Substitutions in a minibinder against a Polyangium Immunity protein 63 domain

The target, an Immunity protein 63 domain-containing protein from Polyangium (possibly one domain of it): MDGSIVARLRALVEEGKGETIGTARFFPLVTLDSGARVGLDGEGRFVLARAEGDTIVVYTAEDAHVFHEVLEWKRSLFDDTLEDAARALGLSAVEVSFAFPVSGIVRAVLAKNMHYTTRLALAWLRPSELRDVQDDLRRVAEDRQLPTTLRDFAQRLLVP

The starting minibinder, 86 residues long: MSEDEVLEKFMKVGEKLLKKIGSKGSIEAKNALFNAFYYFKAGEKEKAKKEISDFVEEYPDVFKDFDIENFLEELEEVIEEYLLNQ

The site includes target helix residues H68, E69, E72, H115, Y116 and T117, plus loop residues S34, M114 and P147. The binder meets it with helix 2, from S23 to Y38. All structures and binding effects here are model predictions, and none is an experimental result. Each design is compared with its parent, the best design up to that point, and substitutions always refer to the binder.

The first design carries N31W, and the predicted effect is strongly negative. In the parent, N31 lies against target M114 and hydrogen bonds to the backbone of Y116 and T117. With tryptophan, no reliable binding pose emerges. A large indole probably cannot fit where a small amide meets the main chain.

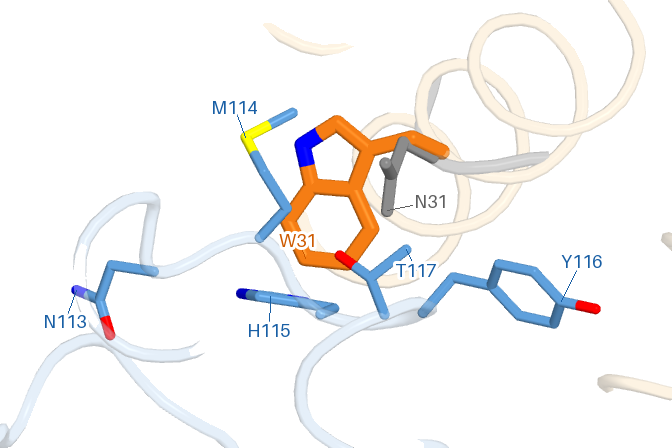
N31W overlaid on the parent's pose near target M114, Y116 and T117, with the old side chain gray, the new one orange and target residues blue. Throughout, dashed lines are the polar contacts of just the one model drawn; some don't hold up in repeat predictions, and the text doesn't count them.

Together, S23D, E28I and Y38H are predicted to impair binding severely. In the parent, S23 touches target S34, Y38 rests on H115 and P147, and E28 has no stable partner. The variant cannot be placed with confidence, and the blame cannot be divided among the three.

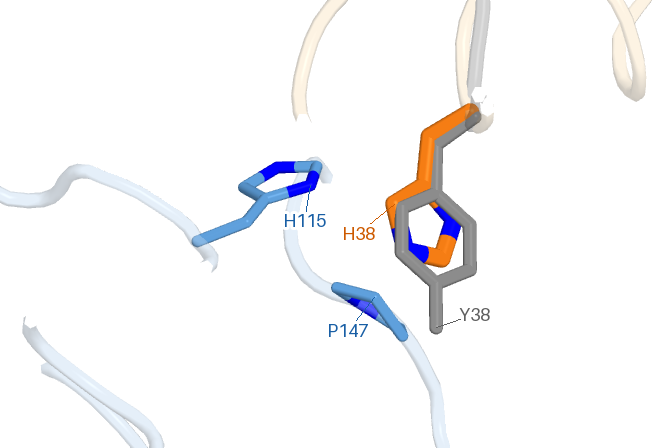
Y38H overlaid on the parent's pose beside target H115 and P147.

N31Y is predicted to be highly deleterious. Like tryptophan, tyrosine leaves the complex without a dependable pose. Its hydroxyl can hydrogen bond, but likely sits too far out to replace asparagine at the target backbone.

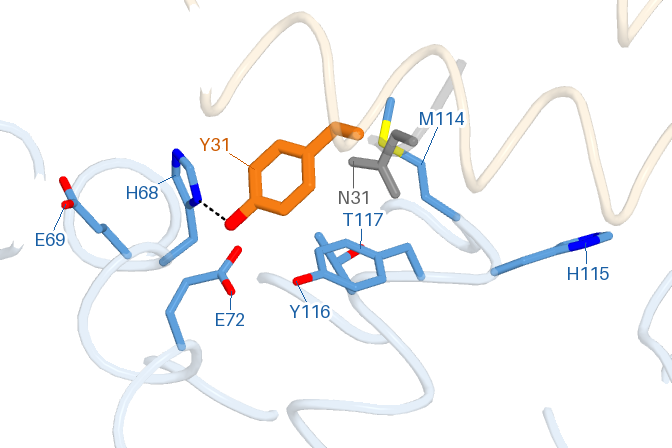
N31Y with target M114, Y116 and T117.

With F34H, Y38F and Y39F, predicted binding is stronger, and this design becomes the parent. H34 keeps the contact with target Y116 but gives up R119. F38 retains H115 and P147 and adds L146, a hydrophobic neighbor that plausibly suits a ring without a hydroxyl. F39 makes no consistent contact, while the unchanged binder N35 now lies against H115 and hydrogen bonds to its backbone. The gain belongs to the set, since no substitution is isolated.

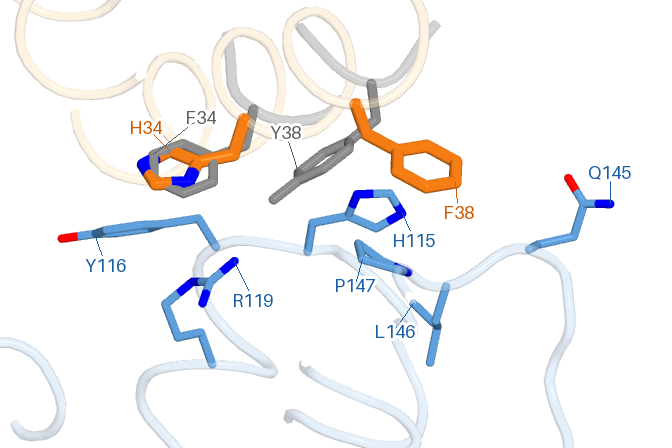
Y38F and F34H with target H115, Y116, R119, L146 and P147.

H34V is predicted to destabilize the complex. Valine still touches target Y116, but binder F38 loses L146. A short, branched side chain may cover the tyrosine less well than a flat ring and shift the packing one turn along.

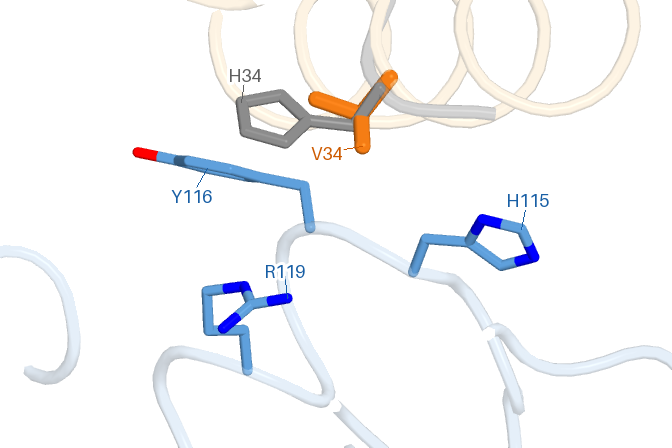
H34V with target H115, Y116 and R119.

For K30G, H34F and F38M, the predicted effect is large and negative, and the pose becomes uncertain. Glycine removes the lysine's salt bridge to target E72 and its packing on Y116, and tends to weaken helices. Methionine replaces the ring against H115, L146 and P147. Either could contribute, as could phenylalanine at 34, though the starting design accommodates it.

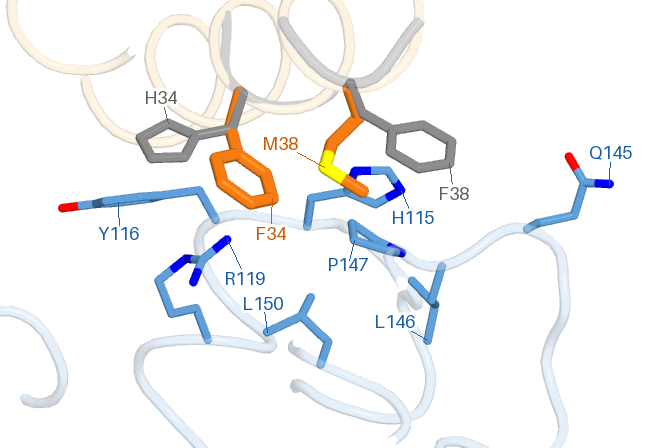
F38M and H34F overlaid on the parent's pose near target H115, Y116, L146 and P147.

N31Y, now on the current parent, again makes predicted binding much weaker. Here N31 hydrogen bonds to target T117 itself as well as to the backbone, and tyrosine yields no trustworthy pose. The changes at 34, 38 and 39 apparently make no room for it.

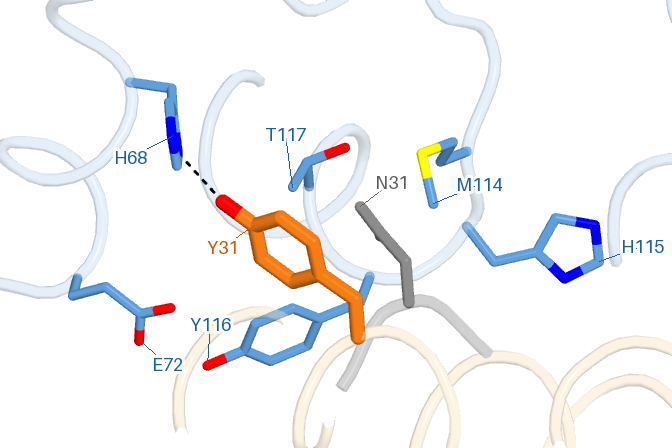
N31Y among target M114, H115, Y116 and T117.

The combination of I27Y, K30I and N35G is predicted to destabilize the complex greatly. It alters three contact points at once: I27 against target H68, E69 and E72, K30 against E72 and Y116, and N35 with its hydrogen bonds to H115. With no credible pose to inspect, crowding at 27 and lost polar contacts are both possible causes.

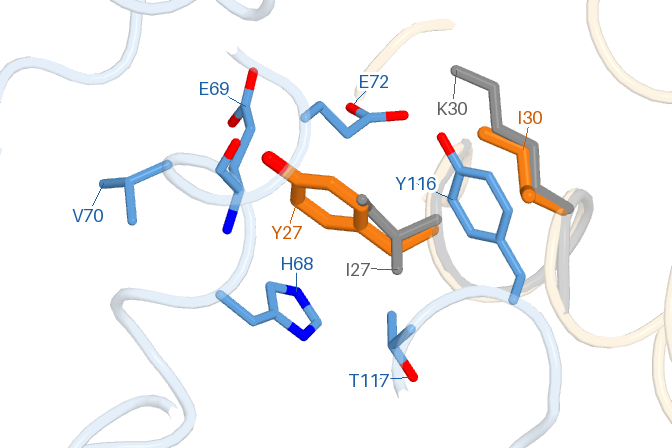
I27Y and K30I overlaid on the parent's pose near target H68, E69, E72 and Y116.

F38L alone is predicted to impair binding sharply. Leucine still reaches target H115 and P147 but misses L146. Binder N35 also stops packing against H115, and a new contact from H34 to H115 does not compensate. Hydrophobicity seems insufficient here, and the breadth of an aromatic ring probably matters.

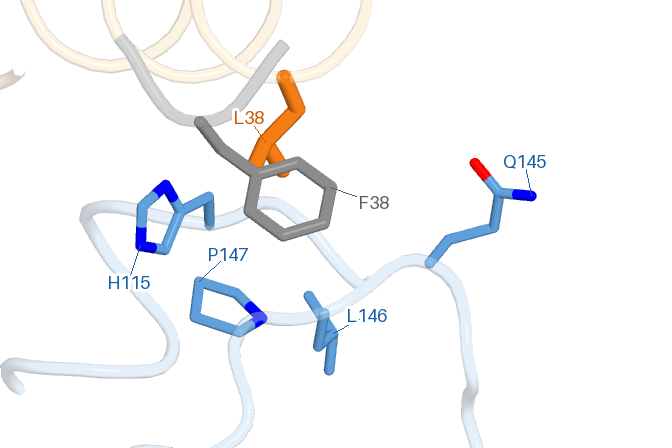
F38L with target H115, L146 and P147.

H34N, N35D and F38L together are predicted to be very deleterious, with no well-defined pose. The ring against target Y116 is removed, and the amide that bonds to H115 becomes an acid. F38L is already costly by itself, so this says little about the other two.

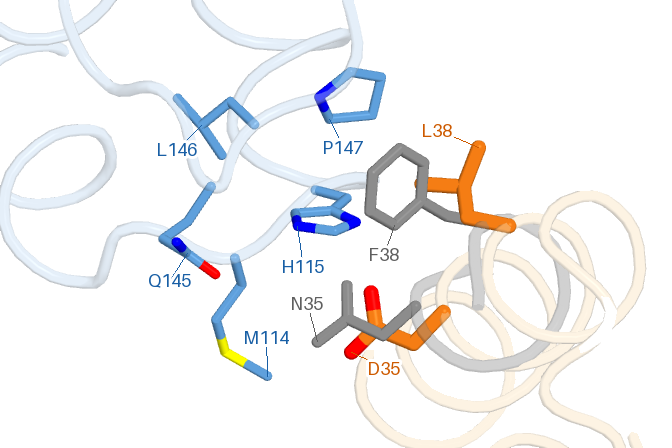
F38L and N35D near target M114, H115, L146 and P147.

With I27V, N31F and F38R, predicted binding is far weaker, and the binder's placement is again unreliable. Valine shortens the side chain against target H68, E69 and E72, and arginine brings charge toward L146 and P147. Phenylalanine cannot make the hydrogen bonds of N31, which fits the other aromatics tried there, although its share is unknown.

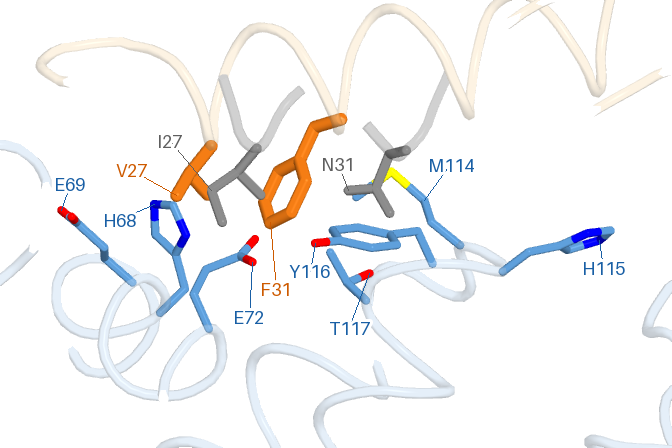
N31F and I27V near target H68, E69, E72, Y116 and T117.

S26R is predicted to be beneficial and is carried forward. Neither serine nor arginine holds a steady contact with the target, though binder K30 gains a hydrogen bond to Y116. The contacts do not really explain the gain, but positive charge may suit the acidic region around target E69 and E72.

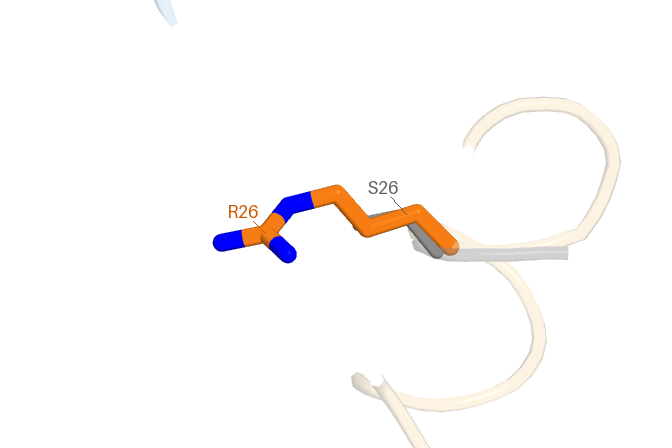
S26R, with no target residue close enough to be drawn.

N31D is predicted to improve binding, giving a new parent. The contacts are unchanged: packing against target M114 and T117, and hydrogen bonds to T117 and the backbone of Y116 and T117. Aspartate is nearly the same size as asparagine, and its carboxylate may be a better acceptor for backbone NH groups.

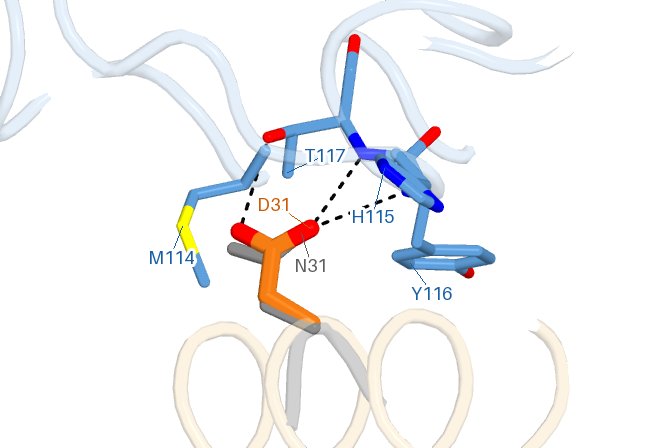
N31D with target M114, Y116 and T117.

The predicted effect of E51F, in helix 3, is positive, and it is kept. Glutamate only grazes target M114, whereas phenylalanine packs against it, and methionine generally pairs well with aromatic rings. Binder R26 also now forms a salt bridge with E72, so the gain may not be entirely local.

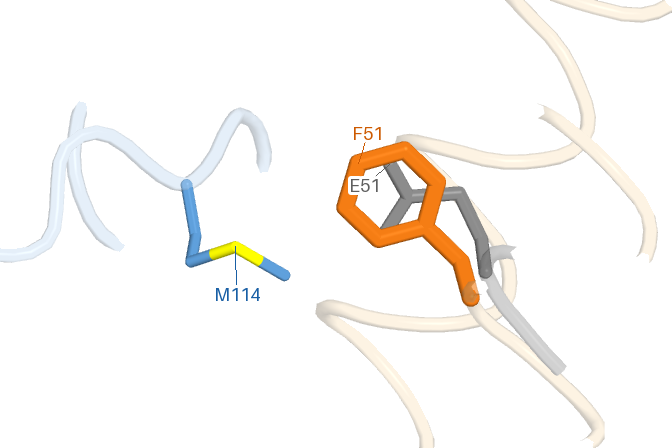
E51F with target M114.

Combining R26Y, D31Q and H34F is predicted to impair binding heavily, and no convincing pose remains. Tyrosine cannot make the salt bridge to target E72, the ring beside Y116 loses its polarity, and glutamine is longer than aspartate and uncharged. Overshooting the backbone site at 31 is plausible, but not tested separately.

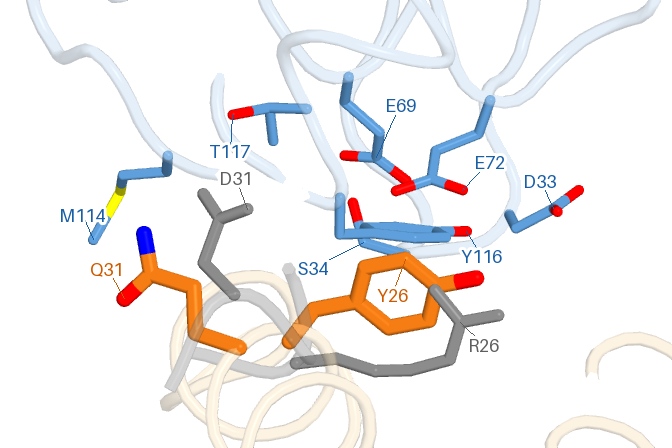
D31Q and R26Y near target E69, E72, Y116 and T117.

K30M is predicted to be neutral, so the parent stays. Methionine keeps the packing against target Y116 but loses the hydrogen bond to it and the salt bridge to E72. The lysine's hydrocarbon stretch may be what counts, at least with binder R26 available to pair with E72.

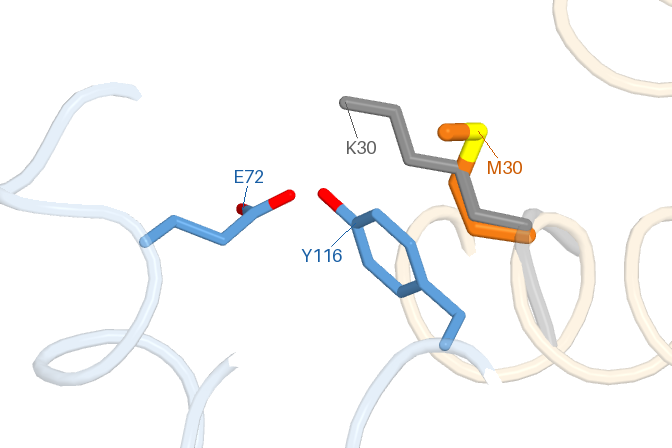
K30M with target E72 and Y116.

F38W leaves predicted binding about the same and is not adopted. Tryptophan keeps target H115, L146 and P147 while losing Q145, which F38 touches in this parent. Set beside the leucine result, this suggests a need for an aromatic surface, with some freedom in its size.

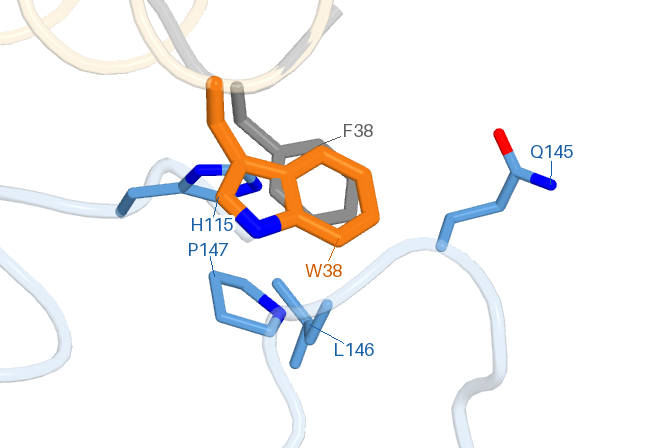
F38W with target H115, Q145, L146 and P147.

For R26H, the predicted effect is neutral, and arginine is retained. The salt bridge to target E72 gives way to a hydrogen bond with E72 and packing against E69. These seem a fair exchange, so a full positive charge may be unnecessary.

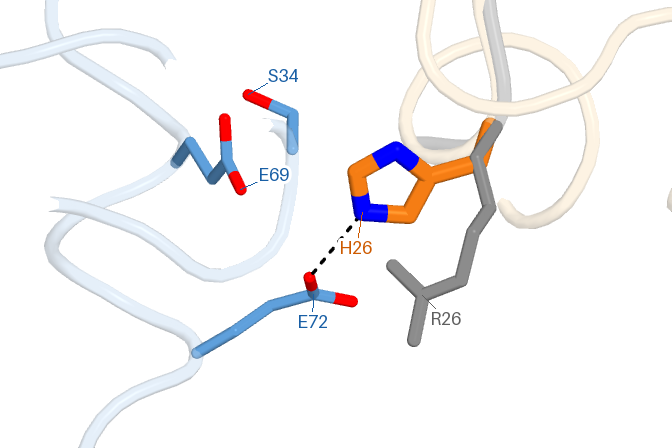
R26H with target S34, E69 and E72.

The best design overall carries S26R, N31D, F34H, Y38F, Y39F and E51F: MSEDEVLEKFMKVGEKLLKKIGSKGRIEAKDALHNAFFFFKAGEKEKAKKFISDFVEEYPDVFKDFDIENFLEELEEVIEEYLLNQ

Its predicted binding is much stronger than that of the starting design, and the interface is modelled with confidence. Binder F39 now touches target Q145, and K47 in helix 3 hydrogen bonds to the same residue.

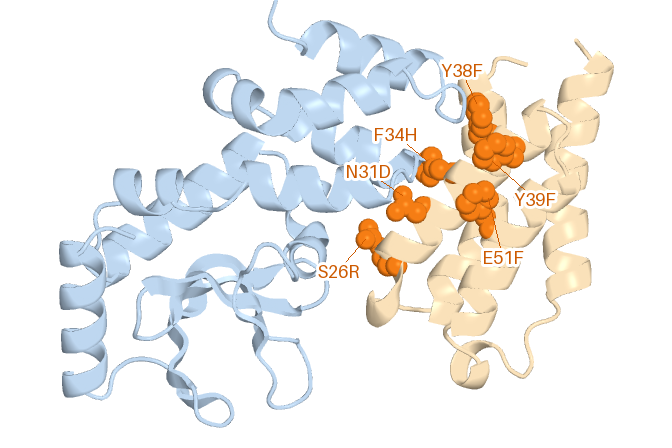
The final complex, with the target pale blue, the binder pale orange and side chains that differ from the start as orange spheres.

For this target, the predictions favor a helix with a short hydrogen-bond acceptor at binder position 31, facing the backbone of target Y116 and T117. Aspartate does best there, followed by asparagine. They also favor phenylalanine or tryptophan at 38 against H115, L146 and P147, histidine over valine at 34 against Y116, and phenylalanine over glutamate at 51 against M114.

Toward the acidic side of the site there is more latitude. Arginine or histidine serves at 26 near target E72, and lysine or methionine at 30 against Y116. Binder I27 and N35 make persistent contacts and are sensible to keep, although they are only ever changed alongside other residues. The substitutions the predictions most clearly disfavor are bulky aromatics at 31 and leucine in place of the ring at 38.